The target is a bacterial DUF5615 domain-containing protein: MKTLRYLADLHISPLTCELLREAGYFVVRVSDVLCPAASDEEILRYARKHQMIIITQDLDFSALLAITNASQPSVITLRLAIPHPHSVAKILCQVLPGVEPDLVRGAIISVTEDKVKVRTLPVH

The starting nanobody, numbered sequentially along its chain, is: QVQLVESGGGLVQPGRSLRLSCAASGYDISNKYVAWYRQAPGKQRELVASIFSGDTTYYADSVKGRFTISRDNGKNTVYLQMNSLKPEDTAVYYCNVGINKYWGQGTQVTVSS

Predicted complex (target, then binder):
């Protein structure tokens, strides 16, 4: 398996990112590589250029991928009731191994406490 | 109240098959994340197989082609068919429904000559 690279948006806690790194994941925060005022389109462009997978709590990335009929980058959208950093990291560690092939091919992954939904990109 | 009842474990010779069952009550597994994990002595619990919404399946590389996860929504039950069992498959197998939500107590699978 090649090492996947993750880009966490600003709503993903620094502690979540640290816990993911301790678990062996390569994770970069948007604030580390882009201006704080960077638009969602700029973030998508950066992720696509660097072959990164976006981790977010926001539906806007999925909507932009659908409108533009894009096949990359993959996006993981967390829709959790209480996204405490340890809980978020634990959930991602449980989910990520099962979706890695989809993330490589291009997918939108929606995660709640009960469900993992995989939609292959491009979205029609 | 949610209960998960696991069954089907046991002692078997290498090359044989077992079918694990996980019957859920108090929680409808339809269209939900369901998974089997296993934990060998002294090791971390590892994901074996899962079913996502829309019935997409995942298998760990170590079991791919030998194990099949399935569910019967009518019986609210998750299955793990384990074929061509190897000694390295020896572990306690745990049913998980919902992400990090409900766990069974585990069923022992021992594969030994």
């Amino acid at each position: 398996m090649k090492t996947l690279r993750y880009l966490a948006d600003l709503h993903i806690s620094p502690l979540t990112c640290e816990l993911l790194r301790e678990a062996g994941y390569f994770v970069v925060r948007v604030s580390d590589v882009l201006c704080p005022a960077a638009s969602d389109e700029e973030i998508l462009r950066y992720a696509r250029k660097h072959q990164m997978i976006i981790i977010t709590q926001d539906l806007d990335f999925s909507a932009l991928l659908a409108i533009t009929n894009a096949s990359q980058p993959s996006v993981i959208t967390l829709r959790l009731a209480i996204p405490h950093p340890h809980s978020v990291a634990k959930i991602l560690c449980q989910v990520l191994p099962g979706v890695e092939p989809d993330l490589v091919r291009g997918a939108i992954i929606s995660v709640t406490e009960d469900k993992v939904k995989v939609r292959t990109l491009p979205v029609h | 109240q949610v209960q998960l009842v696991e069954s089907g474990g046991g002692l078997v010779q290498p090359g044989r098959s077992l079918r694990l069952s996980c019957a859920a009550s108090g929680y409808d597994i339809s269209n939900k994340y369901v998974a089997w994990y296993r934990q060998a002595p002294g090791k971390q619990r590892e994901l074996v197989a899962s079913i996502f919404s829309g019935d997409t399946t995942y298998y760990a590389d170590s079991v791919k082609g030998r194990f099949t996860i399935s569910r019967d929504n009518g019986k609210n039950t998750v299955y793990l068919q384990m074929n061509s069992l190897k000694p390295e498959d020896t572990a306690v197998y745990y049913c998980n429904v919902g992400i990090n939500k409900y766990w069974g107590q585990g069923t022992q699978v021992t594969v030994s000559s």

All structures and changes in binding described here are predictions, not measurements.

The first mutant combines Y27H in CDR1 with I99Y in CDR3, and computed binding goes down. In the starting design, binder Tyr27 hydrogen-bonds to target Asp114, while binder Ile99 lies against target Ile91, Val95, Glu113 and Val116. The mutant cannot be placed reliably on the target. Tyrosine may be too bulky for that largely aliphatic patch, but either substitution could be responsible.

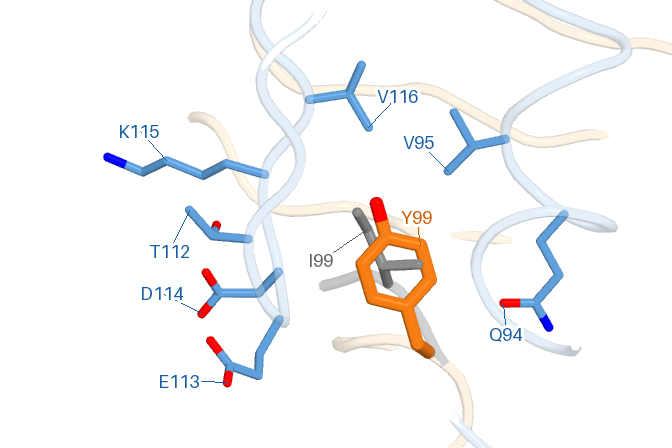
I99Y near target Val95, Glu113 and Val116, with the old side chain gray, the new one orange and target residues blue. Dashes in these pictures mark polar contacts in a single prediction; some don't hold up in repeat predictions, and the text doesn't count them.

With N31R in CDR1, computed binding goes down. Binder Asn31 only grazes target Lys115, and the arginine mutant has no dependable modelled position. Repulsion between two positive side chains is a plausible cause.

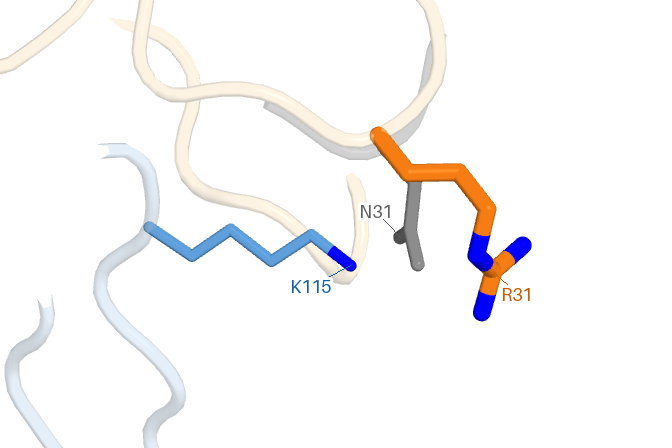
N31R beside target Lys115.

Y33F in CDR1 lowers computed binding. Binder Tyr33 makes a main-chain hydrogen bond with target Asp114, which phenylalanine could also make. The mutant's placement is uncertain, and the contacts do not explain why losing the hydroxyl matters.

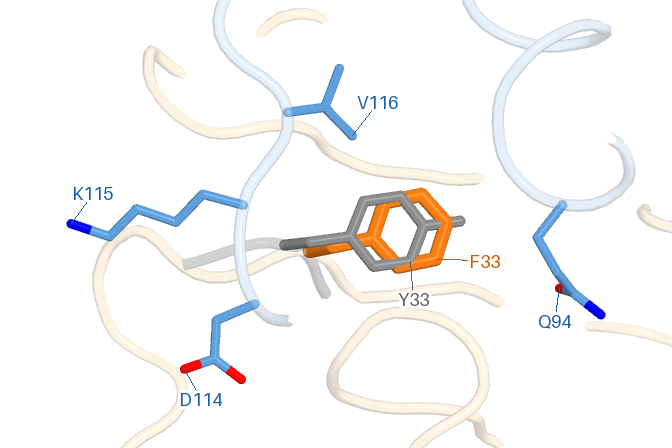
Y33F with target Gln94, Asp114, Lys115 and Val116.

When N31E and Y33D place two acids in CDR1, computed binding goes down. The original residues lie by target Lys115 and Asp114, respectively, and no reliable complex emerges for the mutant. Losing the ring at binder position 33, or adding negative charge near target Asp114, may outweigh any attraction to the lysine.

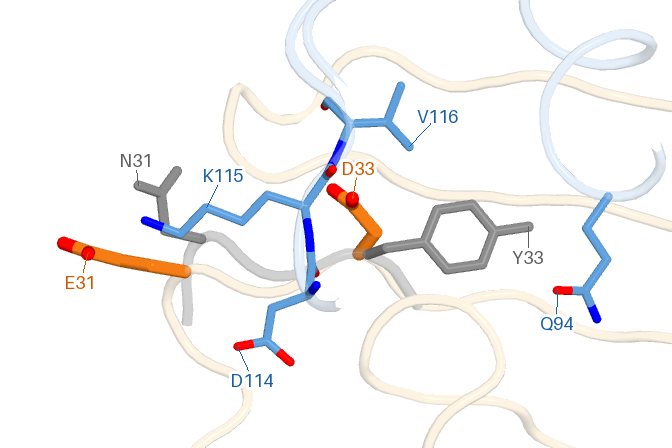
Y33D and N31E laid onto the earlier design's pose, with target Gln94, Asp114, Lys115 and Val116.

Pairing Y58N in CDR2 with G98T in CDR3 sends computed binding down. Binder Tyr58 rests on target Pro97 and Gly98, whereas the binder's own Gly98 just brushes target Glu113 and Asp114. The new contacts are uncertain, so lost aromatic surface and crowding in CDR3 both remain possible causes.

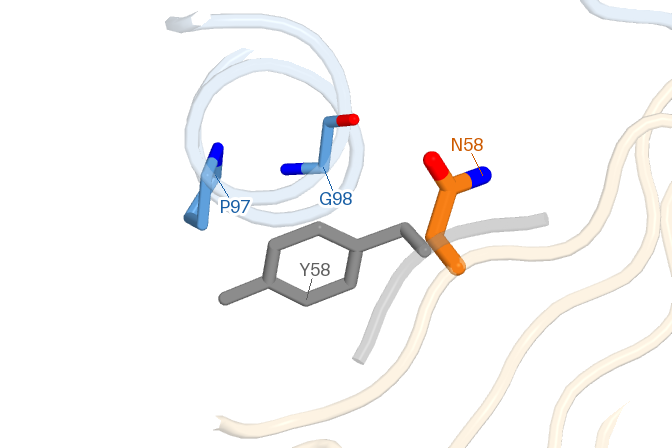
Y58N near target Pro97 and Gly98.

With N31D in CDR1, computed binding goes up. Where asparagine made only glancing contact, binder Asp31 lies against target Lys115 and forms a salt bridge with it. Binder Tyr27 also settles against target Asp114. Charge complementarity would account for both this gain and the loss with arginine. The mutant replaces the starting sequence as the working design.

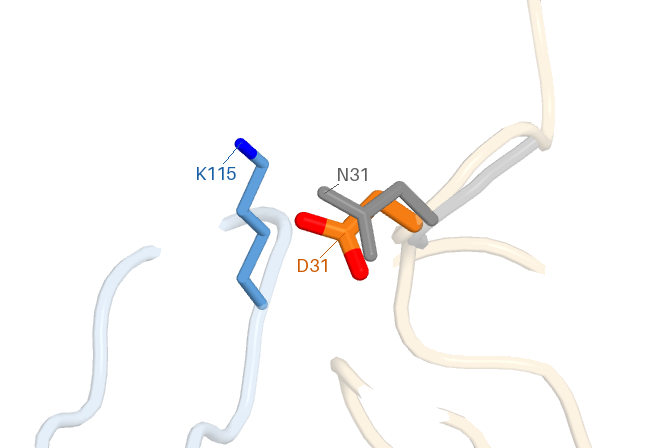
N31D beside target Lys115.

S53D in CDR2 raises computed binding sharply. Binder Ser53 touches target Lys117 and shares a main-chain hydrogen bond with target Val116. Aspartate keeps the lysine contact and bonds instead to the backbone of target Val118. Binder Tyr33 gains a hydrogen bond to the backbone of target Gln94, while binder Tyr27 and Ile99 lose some packing. An acid probably suits the neighbouring lysine, although no salt bridge is modelled. S53D joins the working design.

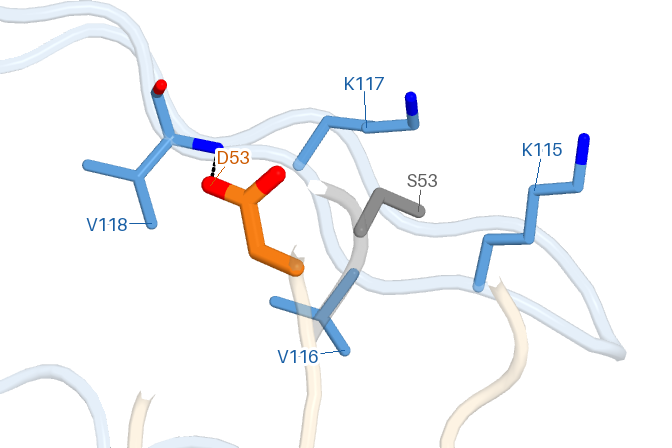
S53D alongside target Lys115, Val116, Lys117 and Val118.

For F52M in CDR2 together with N100T in CDR3, computed binding goes up. Binder Met52 keeps phenylalanine's contacts with target Val99 and Val116 but not Gly98, and binder Thr100 reaches target Ile91 as well as Lys90. Binder Asp53 shifts its hydrogen bond back to target Val116, binder Ile99 replaces Tyr33 in bonding to target Gln94, and binder Tyr58 reaches target Pro101. A flexible methionine and threonine's methyl group may both fit these nonpolar surfaces, but their effects cannot be separated. Both enter the working design.

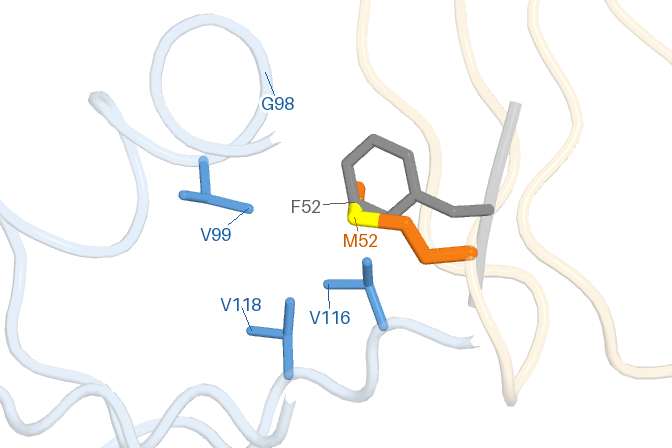
F52M among target Gly98, Val99, Val116 and Val118.

Y58F in CDR2 leaves computed binding essentially unchanged. Either ring covers target Gly98 and Pro101, suggesting that the hydroxyl contributes little here. The working design keeps Tyr58.

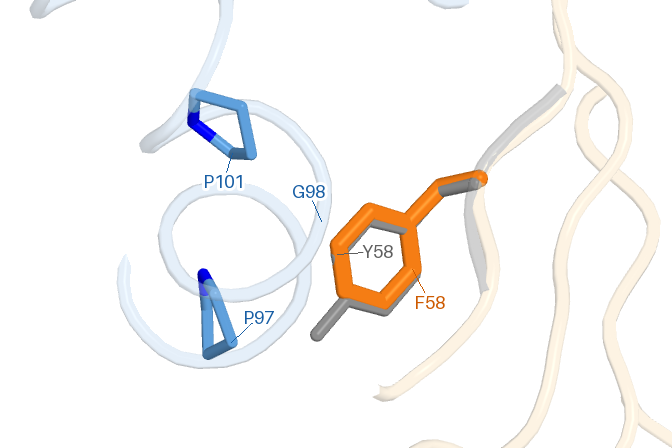
Y58F near target Pro97, Gly98 and Pro101.

The next mutant carries T56F in CDR2 and N96H in CDR3, and computed binding goes down. Binder Phe56 retains the contact with target Val118 and adds one with Asp102, while binder His96 lies against target Gln94 and preserves the hydrogen bond to it. However, that glutamine loses its packing with binder Tyr37 and Trp103 and its bond to the Ile99 backbone. The larger histidine may disturb this cluster, though it is not tested alone.

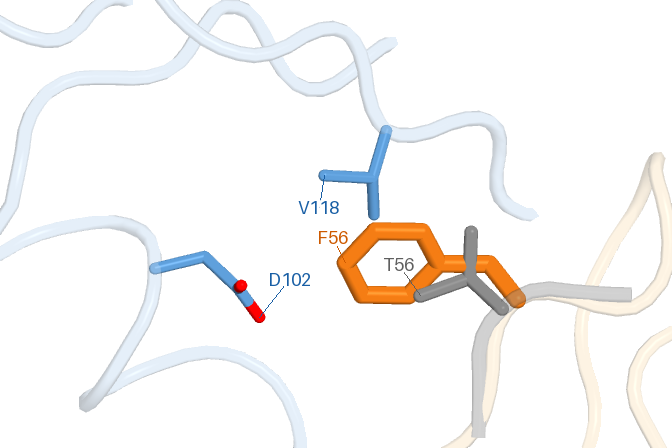
T56F with target Asp102 and Val118.

Combining K32Q in CDR1 with T56E in CDR2 brings computed binding down. Binder Gln32 still meets target Asp114 and Lys115, and binder Glu56 still meets target Val118, but its carboxylate sits close to target Asp102. Binder Tyr37 also loses its packing against target Gln94. Both substitutions plausibly worsen the charge match, one removing a base near an acid and the other bringing two acids together.

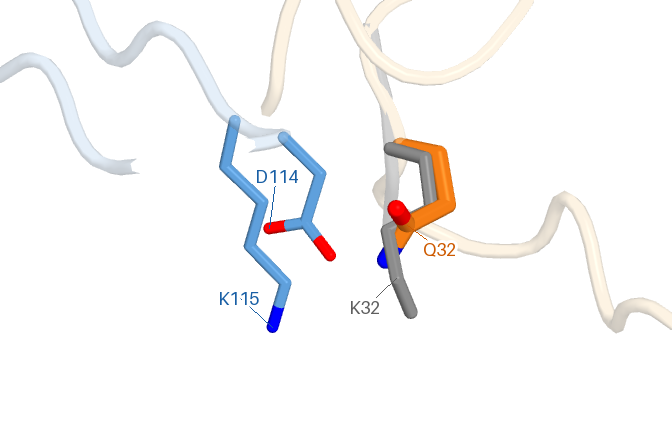
K32Q beside target Asp114 and Lys115.

With Y33F in CDR1 and T100H in CDR3, computed binding goes down steeply. Binder Phe33 keeps tyrosine's contacts and adds target Gln94. Binder His100 leaves target Ile91 and hydrogen-bonds to Gln94. Contacts shift elsewhere too: binder Asp53 loses its main-chain bond to target Val116, and the binder Ile99 backbone switches from target Gln94 to Glu113. The new bonds apparently do not compensate for this rearrangement. Y33F was unfavorable alone in the starting design, so histidine need not be the whole cause.

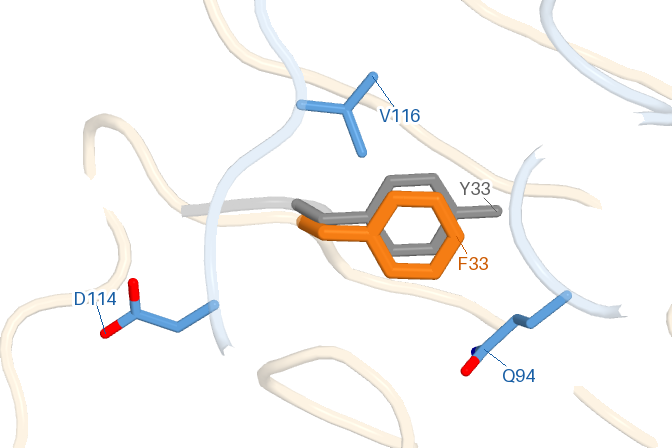
Y33F with target Gln94, Asp114 and Val116.

K101V in CDR3 lowers computed binding. Binder Lys101 lies along target Asp114 and forms a salt bridge with it, whereas the short, neutral valine scarcely reaches target Glu113. The lost charge pair is the likely cause.

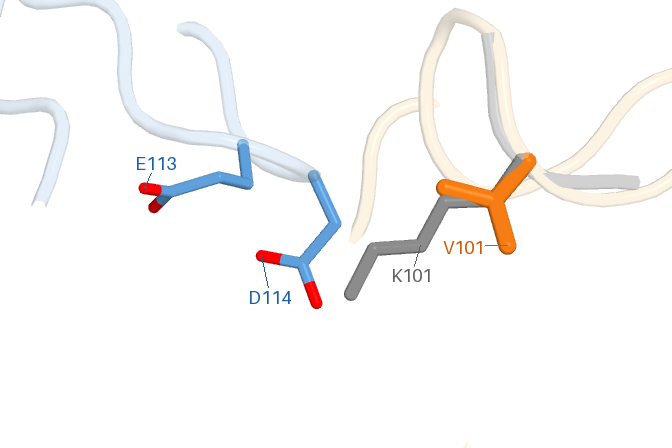
K101V near target Glu113 and Asp114.

After G98L in CDR3, computed binding goes down. Glycine hardly meets the target, while leucine contacts target Gln94, Val95, Glu113 and Asp114. In exchange, binder Tyr27 loses its hydrogen bond to target Asp114, and target Gln94 loses its bond to binder Asn96 and its packing with binder Tyr37. The added bulk seems to displace established interactions.

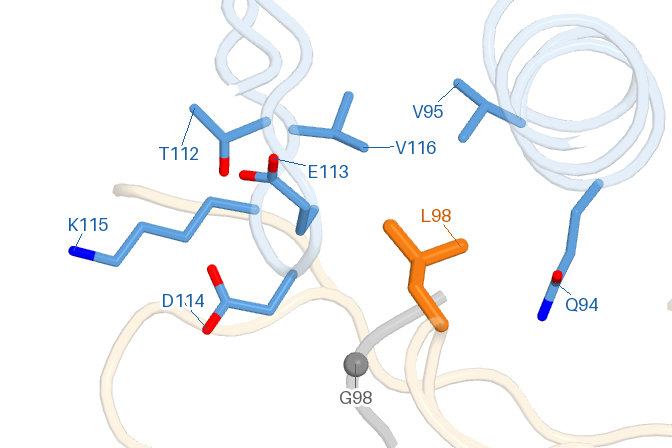
G98L among target Gln94, Val95, Glu113 and Asp114.

With K101R in CDR3, computed binding holds about level. Arginine preserves the salt bridge to target Asp114, though not lysine's packing. Taken with the valine result, this suggests that the positive charge is what matters. Lys101 stays in the working design.

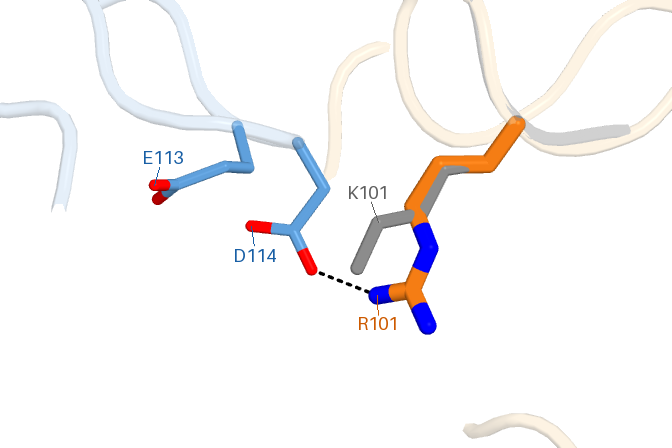
K101R near target Glu113 and Asp114.

K32Q alone in CDR1 takes computed binding down. Glutamine touches target Asp114 and Lys115 just as lysine does, so the contacts offer no explanation. Longer-range attraction between binder Lys32 and the target's acidic loop may be lost. The earlier decline with K32Q and T56E therefore need not depend on the glutamate.

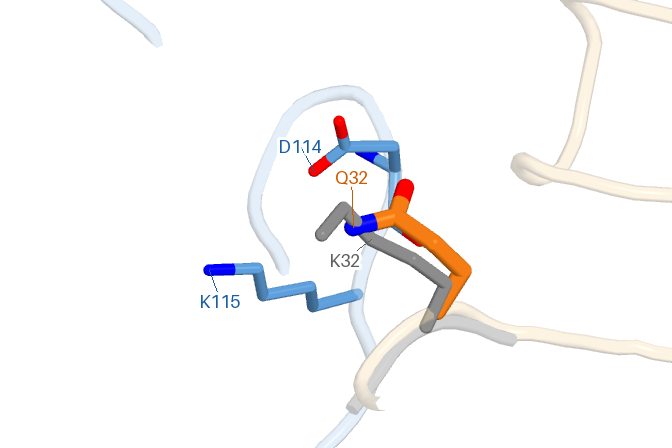
K32Q with target Asp114 and Lys115.

When D31L in CDR1 accompanies M52Y in CDR2, computed binding goes down by a wide margin. Leucine gives up the salt bridge to target Lys115 and nearly all contact with it. Binder Tyr52 keeps methionine's contacts, adds target Val118, and hydrogen-bonds to target Asp102 and the Gly98 backbone. Meanwhile, binder Ile99 loses packing against target Gln94 and Val116. The missing charge pair and a looser CDR3 may together outweigh the gains around the tyrosine.

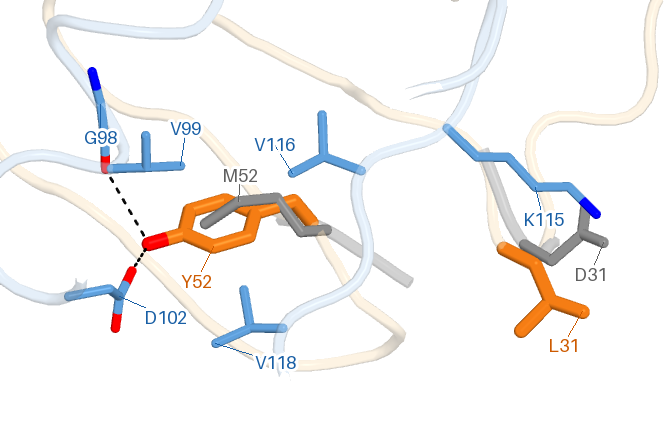
M52Y and D31L with target Gly98, Val99, Asp102, Lys115, Val116 and Val118.

For Y27R in CDR1 with T100I in CDR3, computed binding goes down. Binder Arg27 makes no lasting contact in place of tyrosine's hydrogen bond to target Asp114, while binder Ile100 meets target Lys90 and Ile91 as threonine does. Binder Lys32 gains a salt bridge to target Asp114 but leaves Lys115. The lost tyrosine bond is a plausible cause, although neither substitution is isolated.

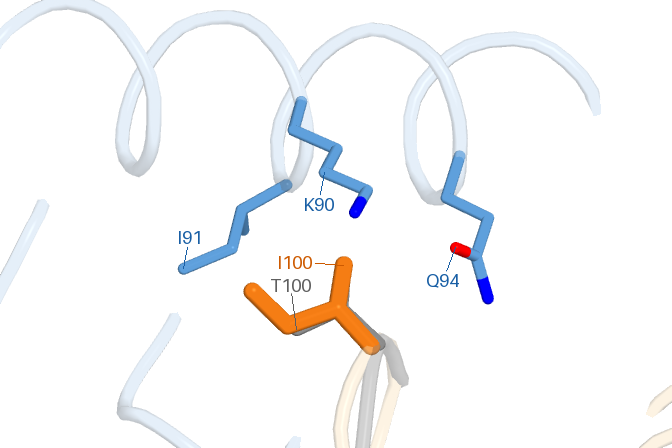
T100I beside target Lys90, Ile91 and Gln94.

The best design carries N31D, F52M, S53D and N100T. Its interface is modelled with confidence, and its computed binding is far above that of the starting nanobody. Its sequence is: QVQLVESGGGLVQPGRSLRLSCAASGYDISDKYVAWYRQAPGKQRELVASIMDGDTTYYADSVKGRFTISRDNGKNTVYLQMNSLKPEDTAVYYCNVGITKYWGQGTQVTVSS

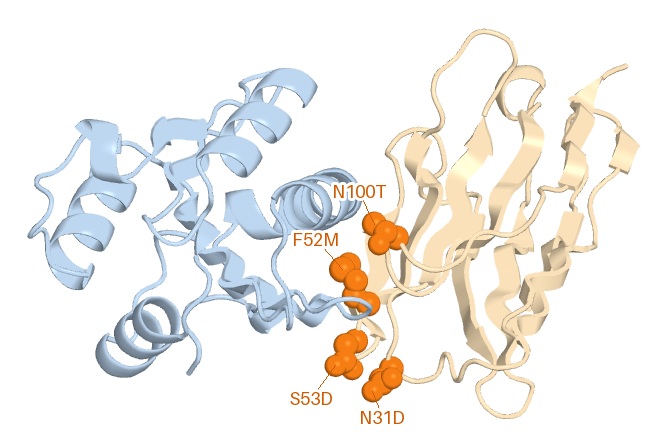
The whole final complex, with the target pale blue, the binder pale orange and the N31D, F52M, S53D and N100T side chains as orange spheres.

The predictions favor a binder that matches the charges along target residues 114 to 117. Aspartate at binder position 31 pairs with target Lys115, and aspartate at position 53 sits beside target Lys117. Target Asp114 is best served by lysine or arginine at binder position 101, with binder Lys32 and Tyr27 nearby.

On the nonpolar surface, the favored design sets binder Ile99 against target Ile91, Val95 and Val116, and binder Met52 against target Val99 and Val116. Binder Thr100, supported only in combination with Met52, reaches target Ile91. Either tyrosine or phenylalanine serves at binder position 58, whereas position 33 prefers tyrosine. Glycine at binder position 98 appears to leave room for binder Tyr37, Asn96 and Trp103 to gather around target Gln94.

The predictions disfavor a positive charge at binder position 31, the neutral replacements tried at 32 and 101, and possibly an acid at 56, near target Asp102. They also disfavor extra bulk around target Gln94, where mutants with larger CDR3 side chains gain contacts of their own but lose existing hydrogen bonds.